Client: The target is a PEP-utilising enzyme mobile domain-containing protein from Nocardia.

Target sequence: MPEAPIVTGVAASRGVVAGPVRLVRGVDDFDVVEPGDVIVCRVTDPSWTALFGVAAAVVTETGGILSHAAIVAREFGIPAVVAAEGAMETLANHRNISVDGTKGHVHAARSTHH

Starting minibinder: MKLSREELRAERDRYKRRMARMEEFLEDLEEEVRETGDEDLREQYEKIREDHRRLKAKFIRKYAGVQ

Folding the sequences together gives this model.
Amino acid sequence: MPEAPIVTGVAASRGVVAGPVRLVRGVDDFDVVEPGDVIVCRVTDPSWTALFGVAAAVVTETGGILSHAAIVAREFGIPAVVAAEGAMETLANHRNISVDGTKGHVHAARSTHH
Amino acid sequence: MKLSREELRAERDRYKRRMARMEEFLEDLEEEVRETGDEDLREQYEKIREDHRRLKAKFIRKYAGVQ
Repeated sequence: MPEAPIVTGVAASRGVVAGPVRLVRGVDDFDVVEPGDVIVCRVTDPSWTALFGVAAAVVTETGGILSHAAIVAREFGIPAVVAAEGAMETLANHRNISVDGTKGHVHAARSTHH
Repeated sequence: MKLSREELRAERDRYKRRMARMEEFLEDLEEEVRETGDEDLREQYEKIREDHRRLKAKFIRKYAGVQ
């Protein structure tokens, strides 16, 4: 049965992947990012580009199909949802999420056992 | 969840390719800095390069036992 997304936005880069939620508010949060995290932030700028090398997916609150996050995510082949208003507040309550960059949807996900 | 050795290798190889693409991006950015002499771009390059170095170190540690 399909479940409703907990966050919606613009489908910026296709693909579906699940991973742990990593809220990134600024450069001070870069140290806690681990490979395979789903990066959730308000907006990216070019100085944040290194995060795309390790992110499973990216969700941003602002931007559009031609934003930095969208362009870089497509270039690196990373699922991405942009313009996902309220994403940081909503996703702060979840440990793991599934990002559907094809549909622009984010769903709650159960933790894979690690 | 315990991934099989084959699954861990596939995961490692996927992120290894992303790291290689990031390194290509940094090479291109370094050349642009050299060509333009733009100090703001230089600062951006240096930050991205250092962040990449730290994240790559985490990647290496995460997959250290995978052959």

Consultant: The structures and binding effects here are model predictions, so experiments might show something different.

Client: Is the interaction likely to be reinforced by asparagine in place of both Lys2 and Leu55, with tyrosine in place of Lys58, in the binder?

Consultant: No, it is predicted to be severely undermined, so the starting design remains the reference. On the binder's second helix, Leu55 rests against target Val33, Ala50, Leu51 and Val54, while Lys58 hydrogen-bonds to the target backbone and pairs with its Glu34. Binder Lys2, in a loop, has no steady contact. The variant cannot be placed reliably; losing both a hydrophobic anchor and a charged one may be why.

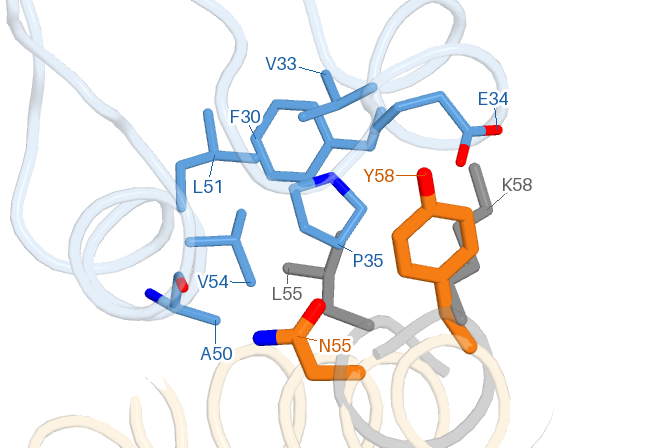
Tyrosine in place of Lys58 and asparagine in place of Leu55, overlaid on the reference pose, with old side chains gray, new ones orange and target residues, including Glu34 and Leu51, blue. These views use one predicted model apiece and draw its polar contacts as dashes; some don't hold up in repeat predictions, and the text doesn't count them.

Client: Does the variant with alanine in place of Met22 represent an improvement in binding?

Consultant: Yes, a predicted improvement, and it becomes the reference. This first-helix methionine touches target Thr49, Ala50 and Phe76, whereas alanine reaches only Phe76. Binder Tyr15 and Arg18 gain contacts, though Lys47 and Asp51 lose some. Less bulk may let the first helix settle more snugly.

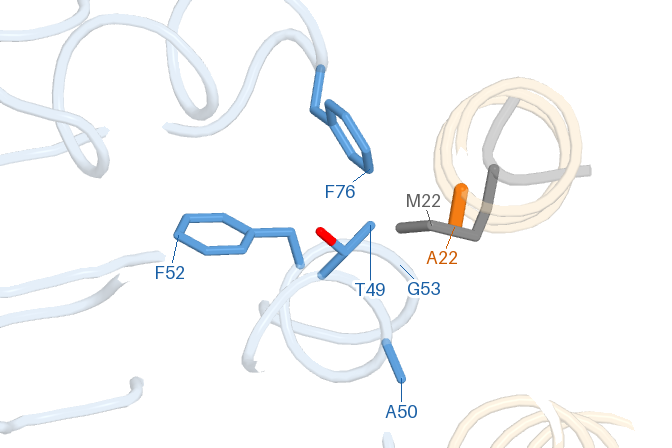
Alanine in place of Met22, beside target Thr49, Ala50 and Phe76.

Client: Does valine in place of Asp51 sacrifice binding strength?

Consultant: Yes, much predicted strength is sacrificed, and the edit is dropped. Valine removes a negative charge near target Asp31 and meets target Phe30, which looks favorable, so the contacts don't explain the loss. Its branched side chain may suit this part of the second helix poorly.

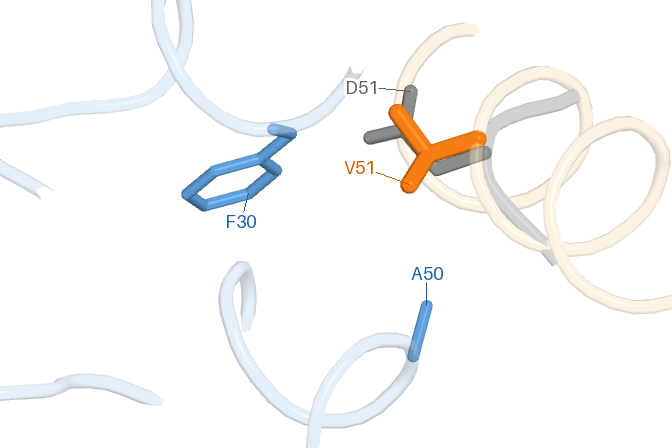
Valine in place of Asp51, near target Phe30 and Ala50.

Client: Does serine in place of Arg18 help or hurt?

Consultant: It hurts predicted binding badly, so arginine stays. From the first helix, arginine lies along target Gly53, Phe76 and Ile78 and hydrogen-bonds to the backbone of Ala55 and Gly77. Serine is probably too short for either job, and no dependable bound arrangement emerges.

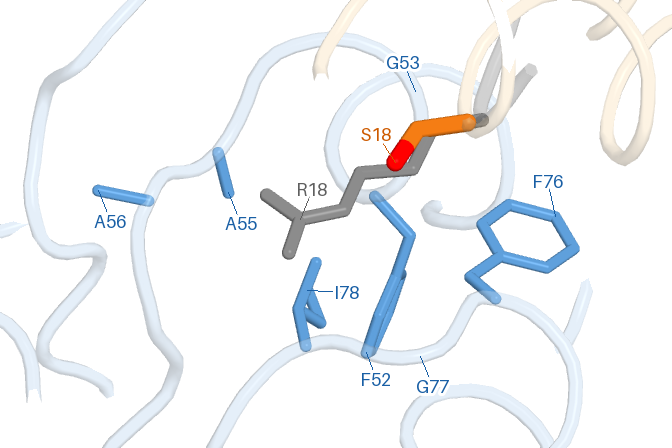
Serine in place of Arg18, with target Gly53, Ala55, Phe76, Gly77 and Ile78.

Client: What is your verdict on phenylalanine in place of Lys47: a help, a hindrance or neither?

Consultant: A help to predicted binding, and this variant is the new reference. The lysine, on the second helix, has no steady partner at this stage. Phenylalanine settles against target Val27 and Phe30, and binder Asp51 now touches target Ala50. The ring plausibly covers a hydrophobic patch that a charged side chain serves poorly.

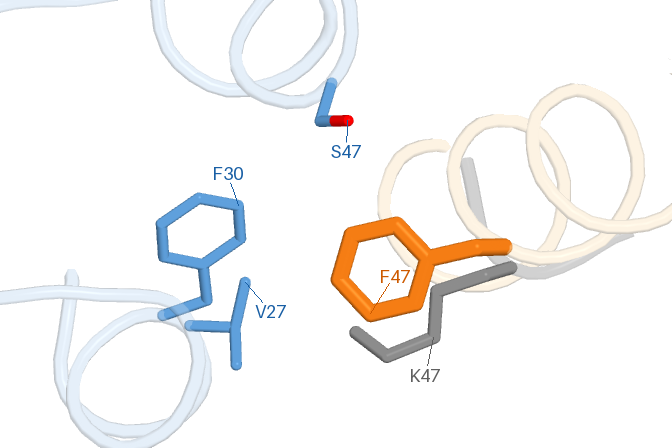
Phenylalanine in place of Lys47, beside target Val27, Phe30 and Ser47.

Client: Is glutamine in place of Met19 likely to reinforce the interaction?

Consultant: No, it is expected to leave it about as is, and the reference stands. On the first helix, methionine touches target Gly53 and Val54, while glutamine keeps only Gly53. A hydrophobic side chain seems optional here.

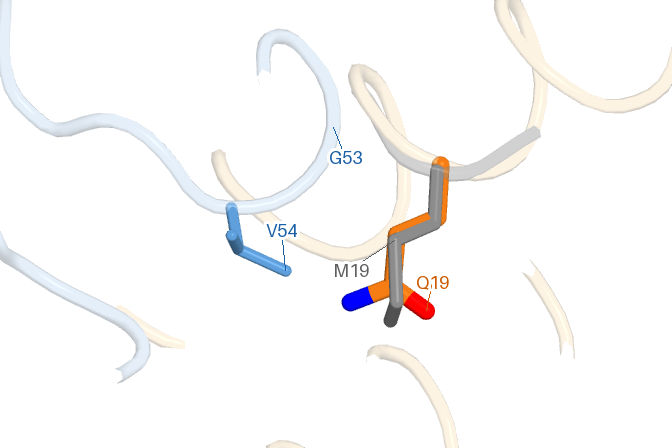
Glutamine in place of Met19, near target Gly53 and Val54.

Client: Is binding improved by leucine in place of Tyr15, phenylalanine in place of Arg18 and histidine in place of Lys58?

Consultant: No, the prediction is a large regression, and none is kept. The variant has no trustworthy pose. In the reference, first-helix Tyr15 covers target Val54, Ala55 and Ala56, while binder Arg18 and Lys58 bond to the target backbone. Phenylalanine cannot donate those hydrogen bonds, and histidine is shorter than lysine and mostly uncharged. Either could matter, but the edits aren't separated.

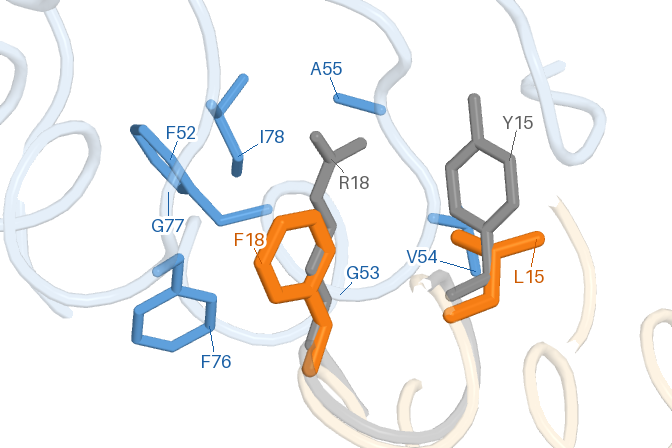
Phenylalanine in place of Arg18 and leucine in place of Tyr15, overlaid on the reference pose near target Val54, Ala55 and Phe76.

Client: Do threonine in place of Tyr15, glutamine in place of Met19 and valine in place of Ala22 sacrifice strength?

Consultant: No, computed strength improves, and all three first-helix edits enter the reference. Threonine keeps only target Val54 of the tyrosine's partners, glutamine retains target Gly53 and Val54, and valine adds target Ala50 to Phe76. Binder Leu55 loses target Val33. Valine may fill space without methionine's bulk, but no edit can take sole credit.

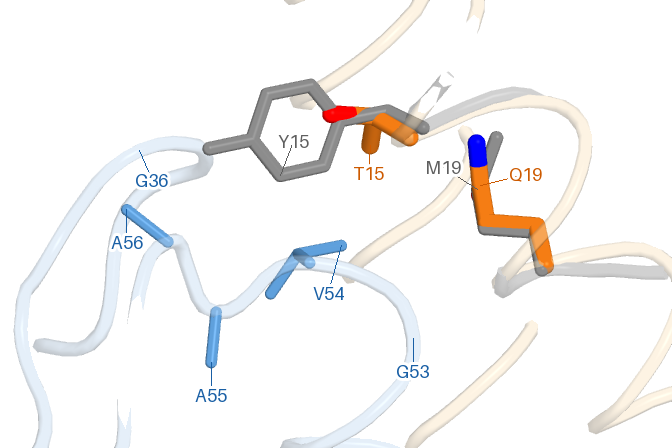
Threonine in place of Tyr15 and glutamine in place of Met19, with target Gly53, Val54, Ala55 and Ala56.

Client: Do leucine in place of both Gln19 and Phe25, and lysine in place of Ile48, help or hurt?

Consultant: Together they hurt modelled binding greatly and are discarded. Binder position 19 keeps its partners, but 25 shifts from target Thr49 to Phe76. On the second helix, lysine trades isoleucine's packing against target Ser47 for a backbone hydrogen bond to Pro46. Binder Arg21 also loses its bond to the backbone of target Glu75. The new bond may not repay the disturbed packing.

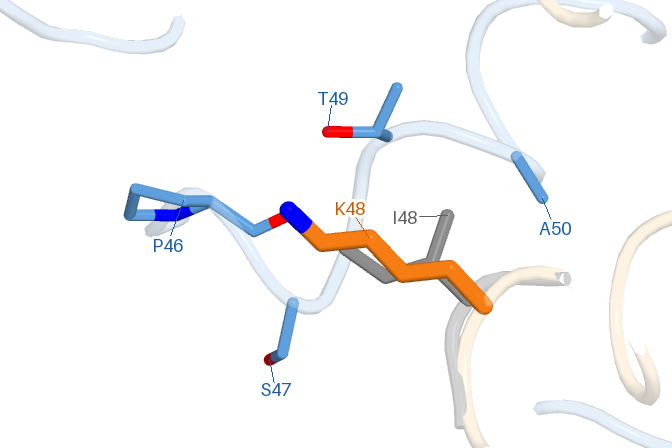
Lysine in place of Ile48, near target Pro46, Ser47 and Thr49.

Client: What is your verdict on arginine in place of Glu11, leucine in place of Lys58 and isoleucine in place of Tyr63?

Consultant: A predicted hindrance, so the reference holds. Leucine still touches target Pro35 but forfeits lysine's salt bridge to Glu34 and backbone bonds to Asp31 and Val33. Isoleucine, on the second helix, loses a marginal contact with Pro35. These losses seem to outweigh a new bond from first-helix Arg11 to the backbone of target Ala18, and new packing by binder Phe59.

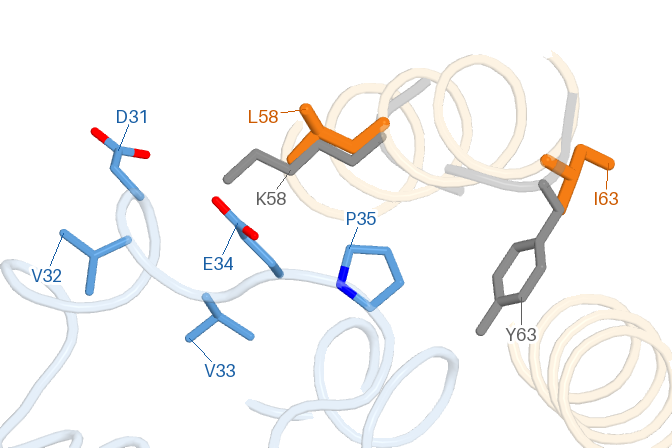
Leucine in place of Lys58 and isoleucine in place of Tyr63, beside target Asp31 through Pro35.

Client: Is the interaction likely to be reinforced by methionine in place of Phe59?

Consultant: No, it is predicted to stay much the same, and phenylalanine remains. Either side chain only grazes target Pro35 from the second helix. Elsewhere, binder Gln19 swaps its packing for a backbone bond to target Gly53, and binder Tyr63 settles against Pro35, with no evident net gain.

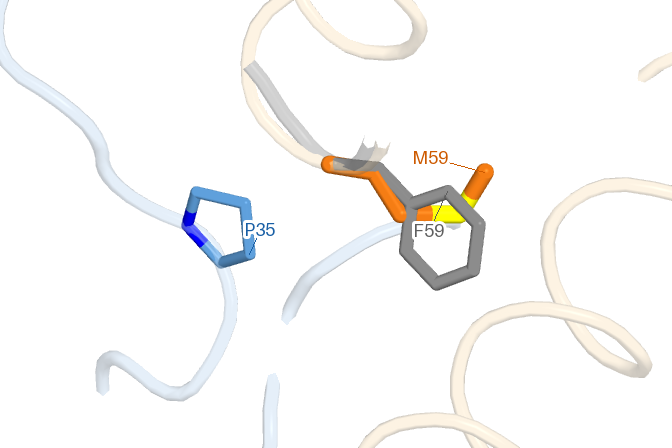
Methionine in place of Phe59, near target Pro35.

Client: Does phenylalanine in place of Tyr63 represent an improvement?

Consultant: No, computed binding is neither better nor worse, so tyrosine stays. Removing the hydroxyl costs only a glancing contact with target Pro35, which apparently contributes little.

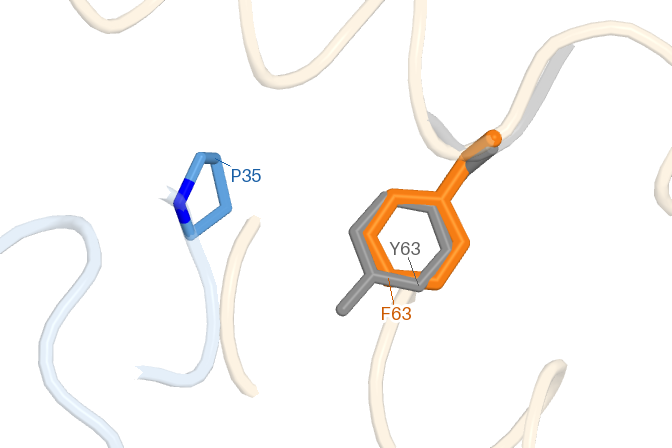
Phenylalanine in place of Tyr63, near target Pro35.

Client: Is strength sacrificed with alanine in place of Arg21, glutamate in place of Gln44 and tyrosine in place of Phe47?

Consultant: Yes, predicted strength falls, and the reference is unchanged. On the first helix, alanine still touches target Phe76 but loses arginine's salt bridge and backbone bond to Glu75. On the second, glutamate meets target Ser47 more fully than glutamine but brings a like charge near target Asp45. Tyrosine loses phenylalanine's contacts with target Val27, Phe30 and Ser47. Any of these could contribute.

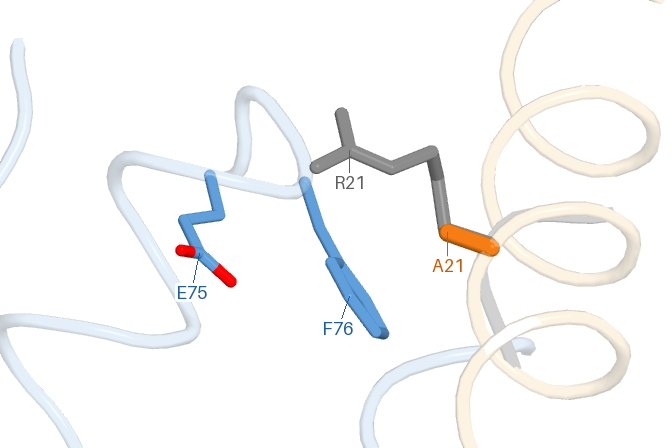
Alanine in place of Arg21, beside target Glu75 and Phe76.

Client: Does alanine in place of Arg17 help or hurt?

Consultant: Neither, by prediction, and it is not adopted. Unlike neighboring Arg18, this first-helix position has no steady target contact with either side chain, which probably explains its tolerance.

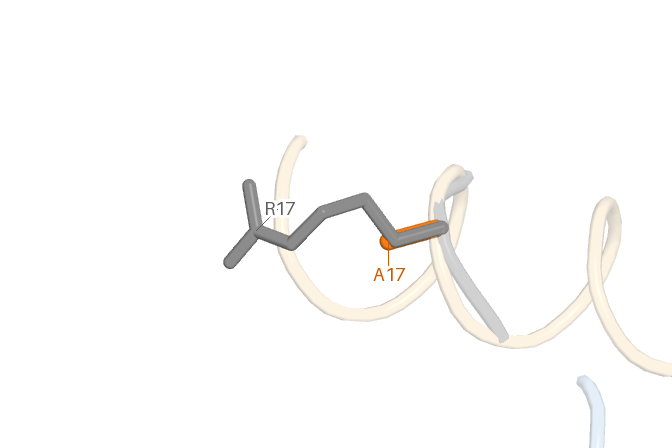
Alanine in place of Arg17, with no target residue near enough to show.

Client: How do you judge methionine in place of both Gln19 and Ile48, with alanine in place of Asp51?

Consultant: A major hindrance to predicted binding, so none carries forward. Binder Met19 keeps the same partners, and Met48 adds target Thr49 to Ser47. Alanine only brushes target Phe30 and Ala50, whereas aspartate rests against Ala50. These small shifts don't explain so large a drop. Replacing Asp51 again accompanies a loss, though here it isn't isolated.

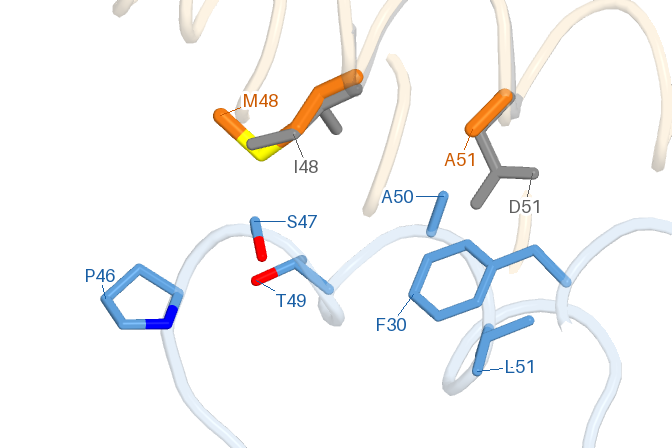
Methionine in place of Ile48 and alanine in place of Asp51, with target Phe30, Ser47, Thr49 and Ala50.

Client: Are isoleucine in place of Val22, phenylalanine in place of Leu55 and valine in place of Lys62 likely to reinforce the interaction?

Consultant: No, they are expected to undermine it sharply, and are left out. The variant finds no convincing placement. Binder Val22 and Leu55 both sit against target Ala50, so larger side chains may crowd that surface. Valine also cannot reproduce the hydrogen bond from second-helix Lys62 to the backbone of target Pro35.

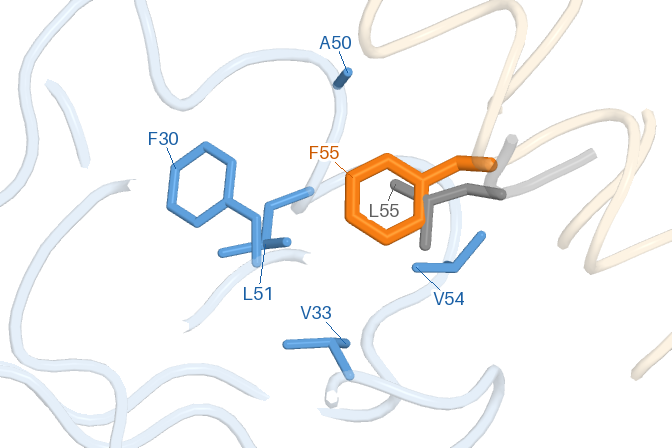
Phenylalanine in place of Leu55, overlaid near target Ala50, Leu51 and Val54.

Client: Does threonine in place of Lys2 sacrifice binding strength?

Consultant: No, predicted strength is preserved, though without a gain the reference stays. The loop lysine only skims target Thr112, and threonine makes no steady contact, so little seems at stake.

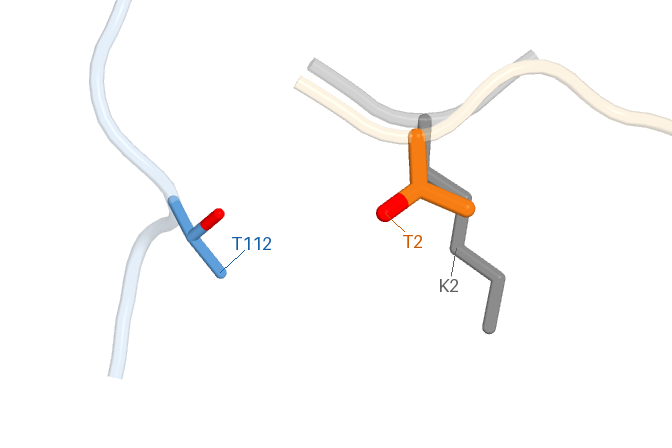
Threonine in place of Lys2, near target Thr112.

Client: Which design is best overall?

Consultant: The one with threonine in place of Tyr15, glutamine in place of Met19, valine in place of Met22 and phenylalanine in place of Lys47. It is predicted to bind far better than the start, with a confidently modelled interface.

Its sequence: MKLSREELRAERDRTKRRQARVEEFLEDLEEEVRETGDEDLREQYEFIREDHRRLKAKFIRKYAGVQ

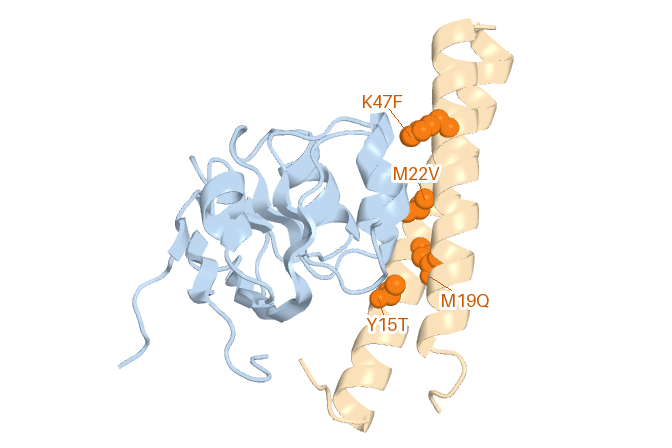
The final complex, with the target pale blue, the binder pale orange and side chains that differ from the start as orange spheres.

Client: What does this target want from a binder?

Consultant: The predictions favor long, positively charged side chains that reach the target's backbone and acidic groups. Binder Arg18 is the clearest case. Binder Arg21, Lys58 and Lys62, facing target Glu75, Glu34 and Pro35 respectively, also look worth keeping, though that evidence comes from combined edits.

They also favor hydrophobic side chains of fitting size: phenylalanine at binder position 47 against target Val27 and Phe30, a small residue such as alanine or valine at 22, and probably leucine at 55. Binder positions 2, 17, 19, 59 and 63 tolerate the single edits tried. The predictions argue against shortening Arg18, against replacing Asp51 despite its modest contacts and, more tentatively, against polar or bulkier residues at 55 or removing the charge at 58.